# Reading a minibinder interface through its side chains

The target is a putative signal transduction protein from Betaproteobacteria: MAGQTPDSAPQEQQDLDRLAREIGIPPCPAILGRFSAEMHRPEPDMRKLADLIATDIALSAALLKLVNSPFYGLRTKATNPQQALSIIGLRAAANLVTGLILRHAFPASGSALMERFWEQSARIAAAALVTARRIRGIDLDEAHTYALFRDCGMPVMISKFGDYGHVIDRLEHVPGVQVMAVEQTDYQYSHARVGYALARGWLLPEPFCRAILYHHDFEKVATGRREVEPANRKLVAFGLLMEQIAAFRSGGGVCPDWESGEKFVLETLAITPEEIIAIAQEPELEAG

The starting design is a 63-residue minibinder: GVTEEEFQRLAEAFMRLAREVGEIISEEKARIDALFLLSFFGDAGETYEDTLEEVEHYFDQRR

Predicted structure:
């Protein structure tokens, strides 16, 4: 009984559908469904995936920008999606494209707050790339997807609530579980709950969605009061680590969740403080 | 950040360039794509002109 929910899927789905309508969770973009459908085939067709990306100027241009960044060290720049996919490989491409689709789903409203969110998201994604390579037994594709989706409820909240900036400011100084309590009072929903609903509506696997739901409940995850599968337990811990690494690499200090979460991270990921310092000192990786 | 002038200029360029290749992009989609690209490229330190060049390159391939 590793935390499995009883057969109540019809009611839970109705509750999620109501939440999505009330708070304005964007529907799964059609291109993500088509892209995922091809990726789930036994032998995904790279040309079909490249053609799909090529039909969308925003995704095409952004993908090329990422692939041509110094991170990949290309001698000759990619000039179209086919070349980009061929250079970085299908699995890495799927992760990058999924992240671009996620960001694109939230129309920029000219909001400085939304811009700040995506800037921080890029820093965390860059830290996740460096960090995931150093963690034994973590699935790199899953870690990259988690880095992109862990906080995906926040752009929904930013889009819905004009005063959401006070939550963003609190997250810099207050443990996330306390911030979620404020969100519950002010908005009836936490960003973790909204992120869970988005991830479910975008057809991510349920255990993965639960790792999003519980990402600030890591103490309860650690004690077994929130049961998650072992692989997803690592994702919750990884999320704390990647955020702390991003903070160190930006010249910041210890994140609010790190003080109470550090032991859980060290034990779950089997990593030492010395290794964390080494990861933080890796050469800068460019996300964009 | 993204300025309103840059945003509007790129959205208009999107619609113009699409028409030149026989496509119609709604103003809403053009605005969404323009803001997304300006924000995305801006994070990498790219200018409006750099971003426009990439959009022009995309449509040149569709001629």
């Amino acid at each position: 009984m590793a935390g499995q929910t009883p057969d109540s899927a019809p009611q839970e789905q109705q509750d999620l559908d109501r939440l999505a309508r009330e708070i304005g969770i964007p529907p799964c973009p059609a291109i993500l469904g088509r892209f995922s459908a091809e990726m789930h085939r036994p032998e995904p067709d790279m040309r079909k995936l490249a053609d799909l990306i090529a039909t969308d100027i925003a995704l095409s241009a952004a993908l090329l920008k990422l692939v041509n960044s110094p991170f990949y060290g290309l001698r000759t720049k990619a000039t179209n999606p086919q070349q980009a996919l061929s250079i970085i490989g299908l699995r890495a491409a799927a992760n990058l494209v999924t992240g671009l689709i996620l960001r694109h789903a939230f129309p920029a409203s000219g909001s400085a707050l939304m811009e700040r969110f995506w800037e921080q998201s890029a820093r965390i994604a860059a830290a996740a790339l460096v960090t995931a390579r150093r963690i034994r037994g973590i699935d790199l594709d899953e870690a990259h997807t988690y880095a992109l989706f862990r906080d995906c409820g926040m752009p929904v909240m930013i889009s819905k609530f004009g005063d959401y900036g006070h939550v963003i400011d609190r997250l810099e100084h207050v443990p996330g579980v306390q911030v979620m309590a404020v969100e519950q009072t002010d908005y009836q929903y936490s960003h973790a709950r909204v992120g869970y609903a988005l991830a479910r509506g975008w057809l991510l696997p349920e255990p993965f969605c639960r790792a999003i739901l519980y990402h600030h409940d890591f103490e309860k995850v650690a004690t077994g009061r929130r049961e998650v599968e072992p692989a997803n337990r690592k994702l919750v811990a990884f999320g704390l680590l990647m955020e702390q690494i991003a903070a160190f690499r930006s010249g910041g200090g210890v994140c609010p969740d790190w003080e109470s979460g550090e032991k859980f991270v060290l034990e779950t990921l089997a990593i030492t403080p010395e290794e964390i310092i080494a990861i933080a000192q890796e050469p800068e990786l460019e996300a964009g | 950040g993204v300025t309103e002038e840059e945003f509007q200029r790129l959205a208009e360029a999107f619609m113009r360039l699409a028409r030149e290749v026989g496509e119609i992009i709604s103003e809403e989609k053009a605005r969404i794509d323009a803001l997304f690209l300006l924000s995305f490229f801006g994070d990498a330190g790219e200018t409006y002109e750099d971003t426009l060049e990439e959009v022009e390159h995309y449509f040149d391939q569709r001629r």

The site is largely helical. Target residues I57, A58, A61, A62 and L100 offer a nonpolar surface, bordered by K65, R103, H104 and loops carrying D56, T79 and P107 to S109. The binder meets it mainly with helices 2 and 3. Every structure and change in binding described here is computed rather than measured.

Each mutant is made from the incumbent, the best design so far, and compared with it.

## I32S and R62K

Binder I32, in helix 2, rests against target P107, while binder R62, in helix 3, only grazes target A54. Claim: the I32S, R62K mutant is a better predicted binder than the start. Agree or disagree?

Result: Agree, it is predicted to bind better, and both swaps carry forward. S32 gives up the proline and just brushes target H104, while K62 still grazes A54. These contacts do not explain the gain, and neither swap can be credited alone.

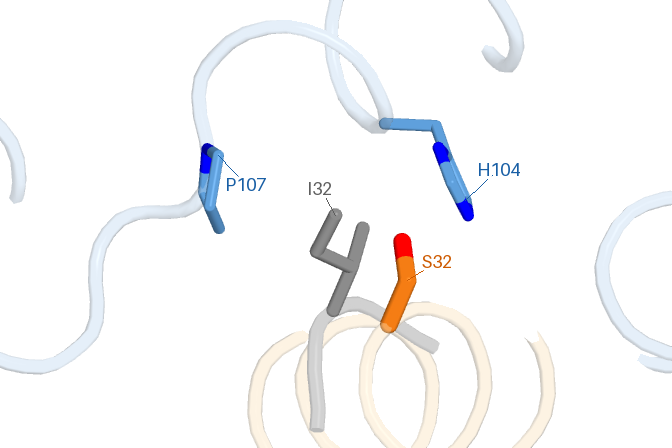
I32S beside target H104 and P107, with the old side chain gray, the new one orange and target residues blue. Dashes in these pictures mark polar contacts in a single prediction; only those that persist from model to model count as bonds in the text.

## F36L

Binder F36, in helix 2, lies against target A58, A62, R103 and H104. Would you expect F36L to loosen the binder's hold?

Result: Yes, the predicted hold loosens greatly, and F36 stays. The mutant has no reliably modelled position on the target. Leucine is nonpolar too, so the ring's size and flat shape probably matter.

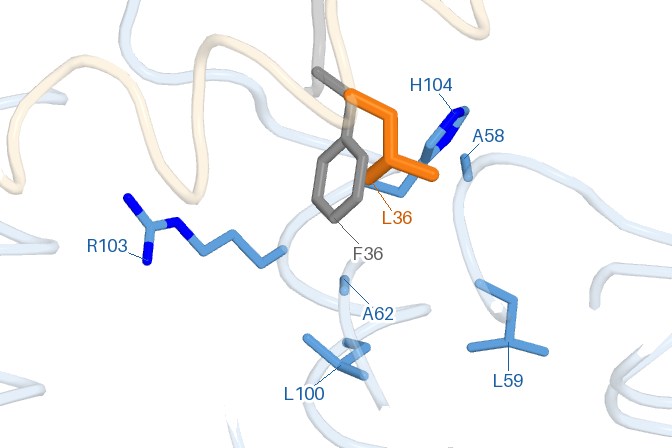
F36L laid onto the earlier design's pose, with target A58, L59, A62, L100, R103 and H104.

## D33H

Binder D33, in helix 2, touches target A58 and hydrogen-bonds to H104, but sits near the like charge of target D56. If D33H were made, would you call the result a stronger or weaker binder?

Result: Much weaker, by prediction, so the incumbent stands. No dependable bound structure emerges. The aspartate's hydrogen bond and small size may be worth more than relief from charge repulsion.

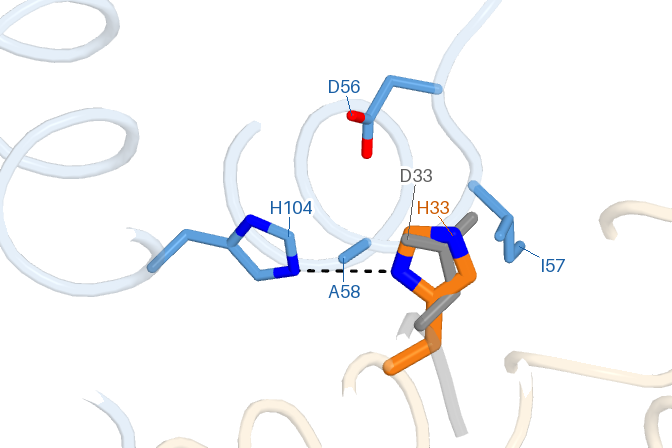
D33H with target D56, I57, A58 and H104.

## F40Y

Binder F40, in helix 2, nestles among target A62, K65, L66, L100 and R103. Claim: F40Y, which adds a hydroxyl, improves predicted binding. Agree or disagree?

Result: Disagree; it is predicted to bind worse and is dropped. Y40 keeps target A62, L100 and R103 but loses K65 and L66, while binder D43 picks up target A122. Making room for the hydroxyl may shift the ring within its largely nonpolar surroundings.

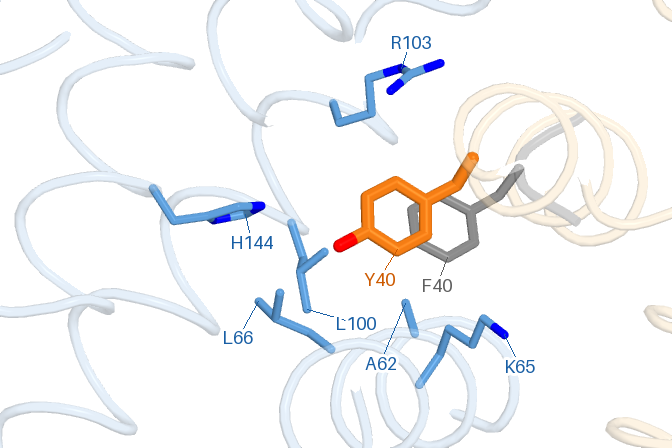
F40Y with target A62, K65, L66, L100, R103 and H144.

## F40Q

Glutamine replaces the same ring, which covers target A62, L66 and L100, with a flexible polar amide. Would you expect F40Q to loosen the hold?

Result: Yes, the computed hold is far looser, and F40 remains. The mutant cannot be placed with confidence. Together with the tyrosine mutant, this suggests that the position suits a large, wholly nonpolar side chain.

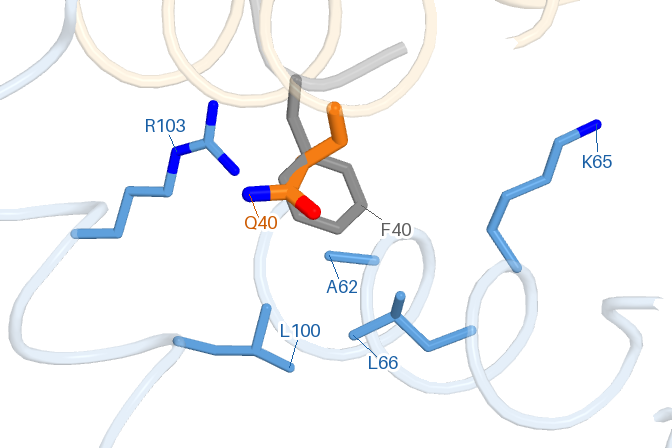
F40Q with target A62, K65, L66, L100 and R103.

## F36V and L37E

Binder F36 reaches from target A58 and A62 to R103 and H104, and its helix 2 neighbor L37 covers target A58 and A61. With F36V and L37E together, is the binder stronger or weaker?

Result: Far weaker in the prediction, with no trustworthy pose, and neither swap is kept. Valine removes bulk and glutamate brings charge to an alanine surface. Either could hurt, but their shares cannot be separated.

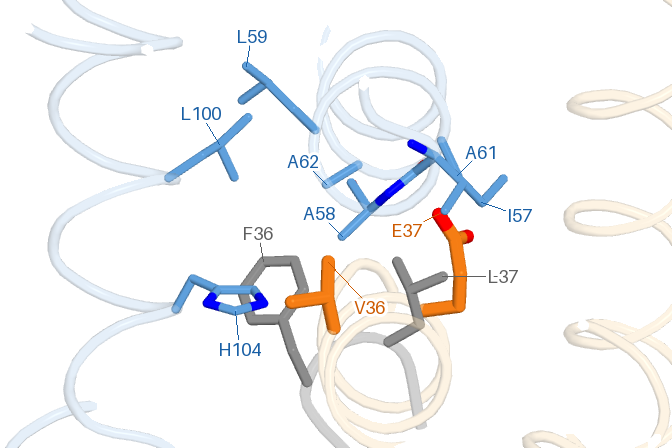
F36V and L37E laid onto the earlier design's pose, with target I57, A58, L59, A61, A62, L100 and H104.

## Y58H

Binder Y58, in helix 3, hydrogen-bonds to the backbone of target A54 and leans on A54, D56, I57 and S60. Claim: Y58H is a better predicted binder than the incumbent. Agree or disagree?

Result: Disagree; predicted binding is far worse, and Y58 stays. The bound arrangement is uncertain. The shorter histidine probably cannot both reach that backbone and cover the same surface.

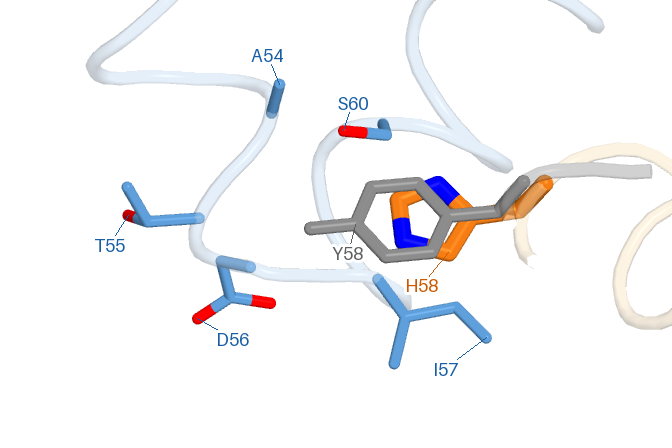
Y58H with target A54, T55, D56, I57 and S60.

## Y58S

Binder Y58 offers its hydroxyl to target A54 and its ring to the surface around I57. Serine also has a hydroxyl, on a much smaller side chain. Would you expect Y58S to loosen the hold?

Result: Yes, the predicted hold loosens sharply, with no settled pose, and the swap is discarded. Both replacements suggest that tyrosine's reach and bulk matter.

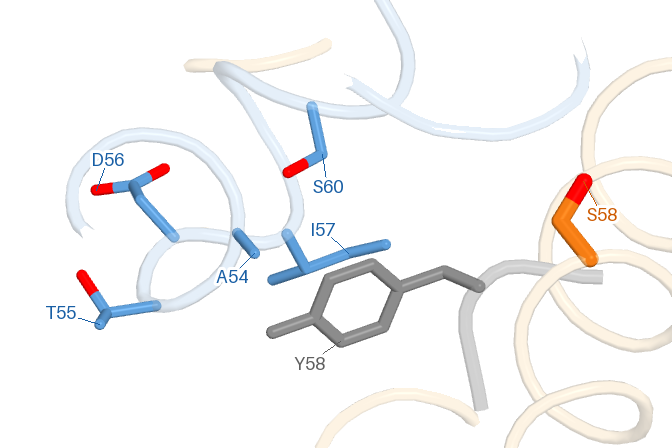
Y58S laid onto the earlier design's pose, with target A54, T55, D56, I57 and S60.

## F41I

Binder F41, in helix 2, sits against target A61 and K65. Would you call F41I a stronger or weaker binder?

Result: Much weaker, as computed, so F41 is retained. No reliable complex is modelled. Isoleucine, shorter and branched near the backbone, may fail to cover the alanine and the lysine's carbon chain as a ring does.

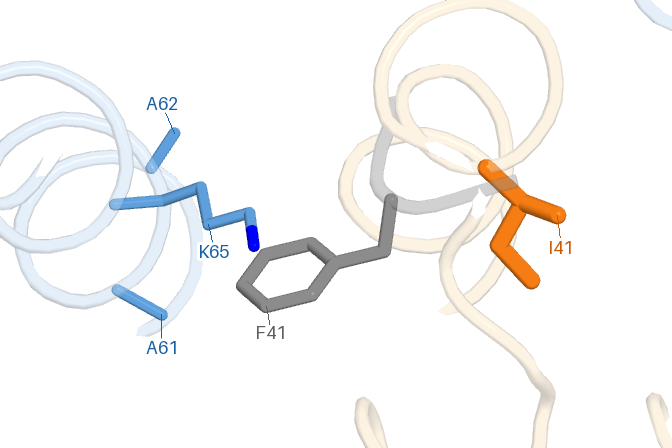
F41I laid onto the earlier design's pose, with target A61, A62 and K65.

## A44K and K62I

Binder A44, in helix 2, only skims target K65, and binder K62, in helix 3, skims target A54. Claim: A44K with K62I improves predicted binding. Agree or disagree?

Result: Disagree; it is predicted to bind far worse, without a dependable pose, and both swaps are dropped. A new lysine might repel target K65, though a cost from K62I cannot be excluded.

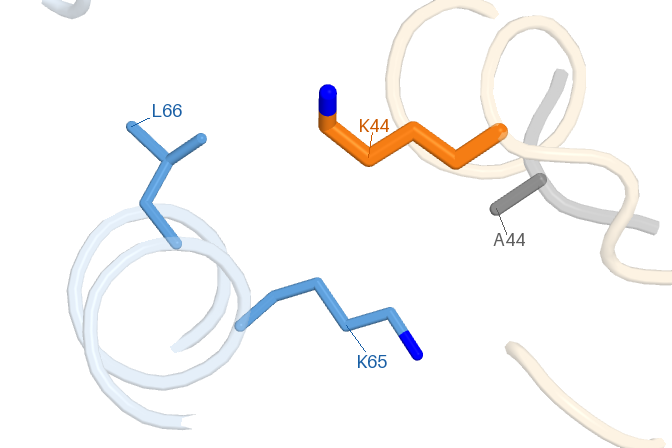
A44K with target K65 and L66.

## G42R and E46D

Binder G42, in helix 2, makes no lasting target contact. Binder E46, in a loop, lies against target K65 and forms a salt bridge with it. Would you expect G42R with E46D to loosen the hold?

Result: No, the predicted hold tightens, and this mutant becomes the incumbent. D46 keeps the salt bridge, R42 finds no steady partner, and binder S39 gains a backbone hydrogen bond to target R103. Replacing glycine may steady the helix, or the shorter acid may fit better; the pair does not tell us which.

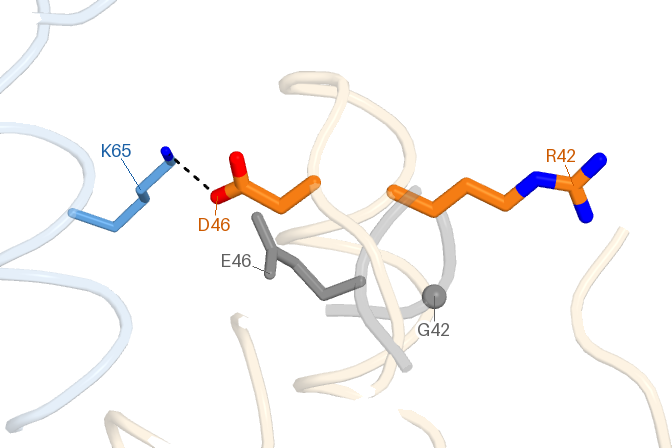
E46D and G42R with target K65.

## L35D

Binder L35, in helix 2, touches the target's loop residue S109. If L35D were made, would the binder be stronger or weaker?

Result: Stronger, by prediction, and the swap is kept. D35 still touches S109 and now hydrogen-bonds to it. Binder F7 also gains contact with S109, while binder S39 loses a hydrogen bond to target R103. An acceptor probably suits the serine hydroxyl better than leucine does.

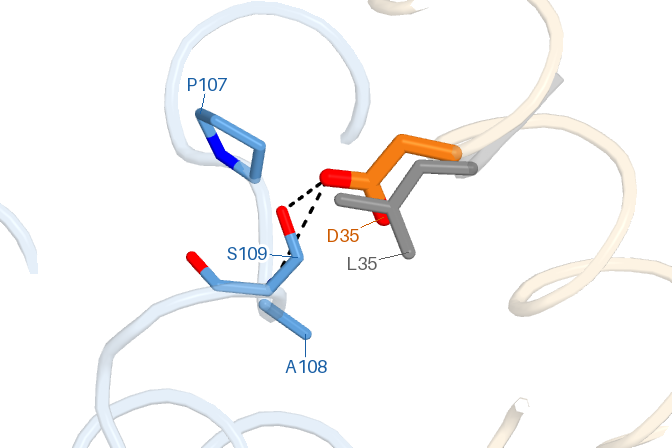
L35D with target P107, A108 and S109.

## F7I

Binder F7, in helix 1, now rests on target S109. Claim: F7I is a better predicted binder than the incumbent. Agree or disagree?

Result: Agree, its computed binding is better, and I7 carries forward. It hardly reaches S109, so the contacts do not explain the improvement.

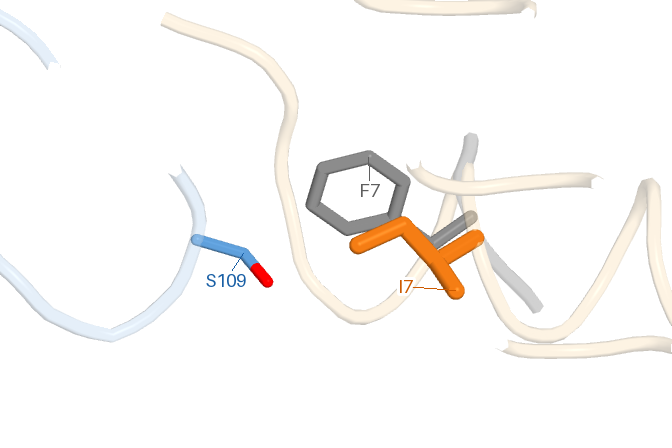
F7I with target S109.

## D46W

Binder D46 pairs its charge with target K65 from the loop. Would you expect D46W, with its broad aromatic side chain, to loosen the hold?

Result: Yes, the predicted hold loosens greatly, and D46 stays. W46 lies against K65, while binder F40 gains target L66 and binder F59 gains target I57. The added packing apparently cannot replace the salt bridge.

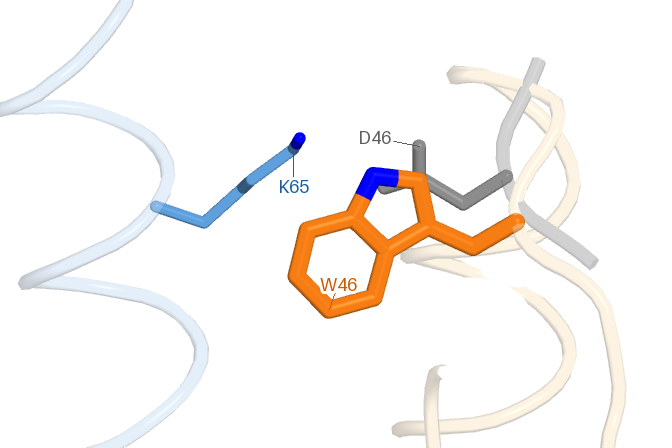
D46W with target K65.

## D33Q

Binder D33 still touches target A58 and hydrogen-bonds to H104, close to target D56. Would the neutral amide of D33Q give a stronger or weaker binder?

Result: Far weaker, as modelled, and the incumbent stands. Q33 touches target I57 and hydrogen-bonds to the backbone of A58, while binder S32 takes up a bond to target H104. These seem poor substitutes for aspartate's pairing with that histidine.

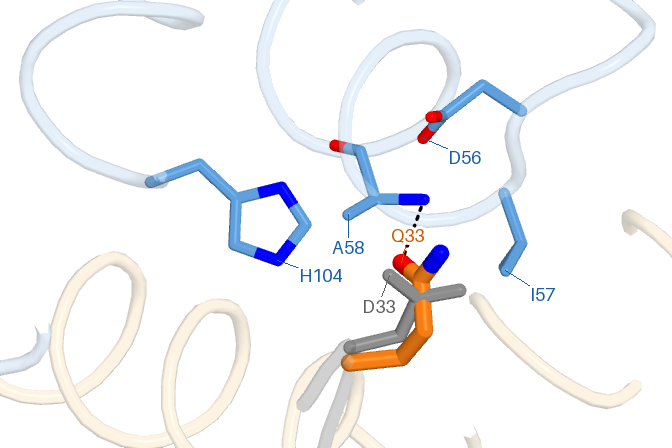
D33Q with target D56, I57, A58 and H104.

## D33H in a changed background

Since histidine was first tried here, the incumbent has acquired G42R, E46D, L35D and F7I, while D33 keeps its contacts with target A58 and H104. Claim: D33H now improves predicted binding. Agree or disagree?

Result: Disagree; it is predicted to bind worse, and D33 remains. H33 rests on target I57 and A58 but makes no hydrogen bond to H104. Losing that pairing plausibly accounts for every setback at this position.

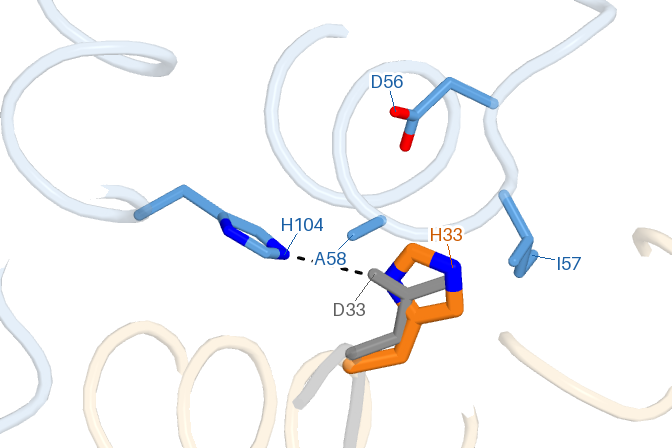
D33H with target D56, I57, A58 and H104.

## What this target wants

The best design carries F7I, I32S, L35D, G42R, E46D and R62K. Its interface is confidently modelled, and it is predicted to bind far better than the start.

Its sequence is: GVTEEEIQRLAEAFMRLAREVGEIISEEKARSDADFLLSFFRDAGDTYEDTLEEVEHYFDQKR

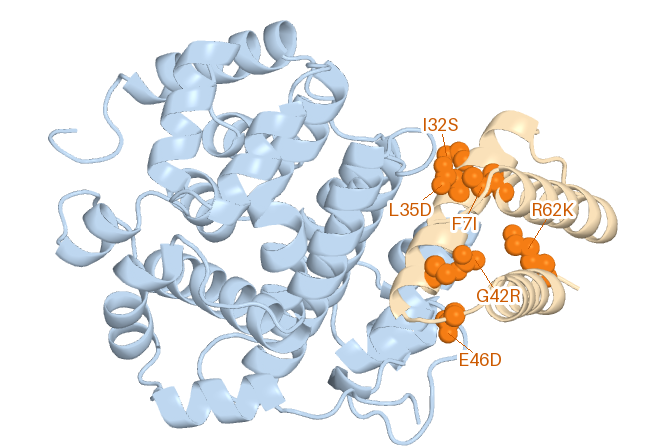
The final complex, with the target pale blue, the binder pale orange and side chains that differ from the start as orange spheres.

The predictions favor a nonpolar face on binder helix 2, with F36, L37, F40 and F41 covering target A58, A61, A62 and L100. On helix 3 they favor Y58, which covers target I57 and bonds to the backbone of A54. Binder H57 and Q61 bond to the backbone of target T79, though neither is tested here.

Around this core, the predictions favor short acids with specific partners: binder D33 with target H104, D35 with S109, and D46 with K65. Binder S39 and D43, also untested, engage target R103.

They disfavor shrinking the core rings, adding polarity at binder position 40, and trading the acids at 33 or 46 for larger neutral side chains, even when new contacts appear. Charge against the target's alanines and a lysine near target K65 also look risky, although that evidence comes only from paired swaps.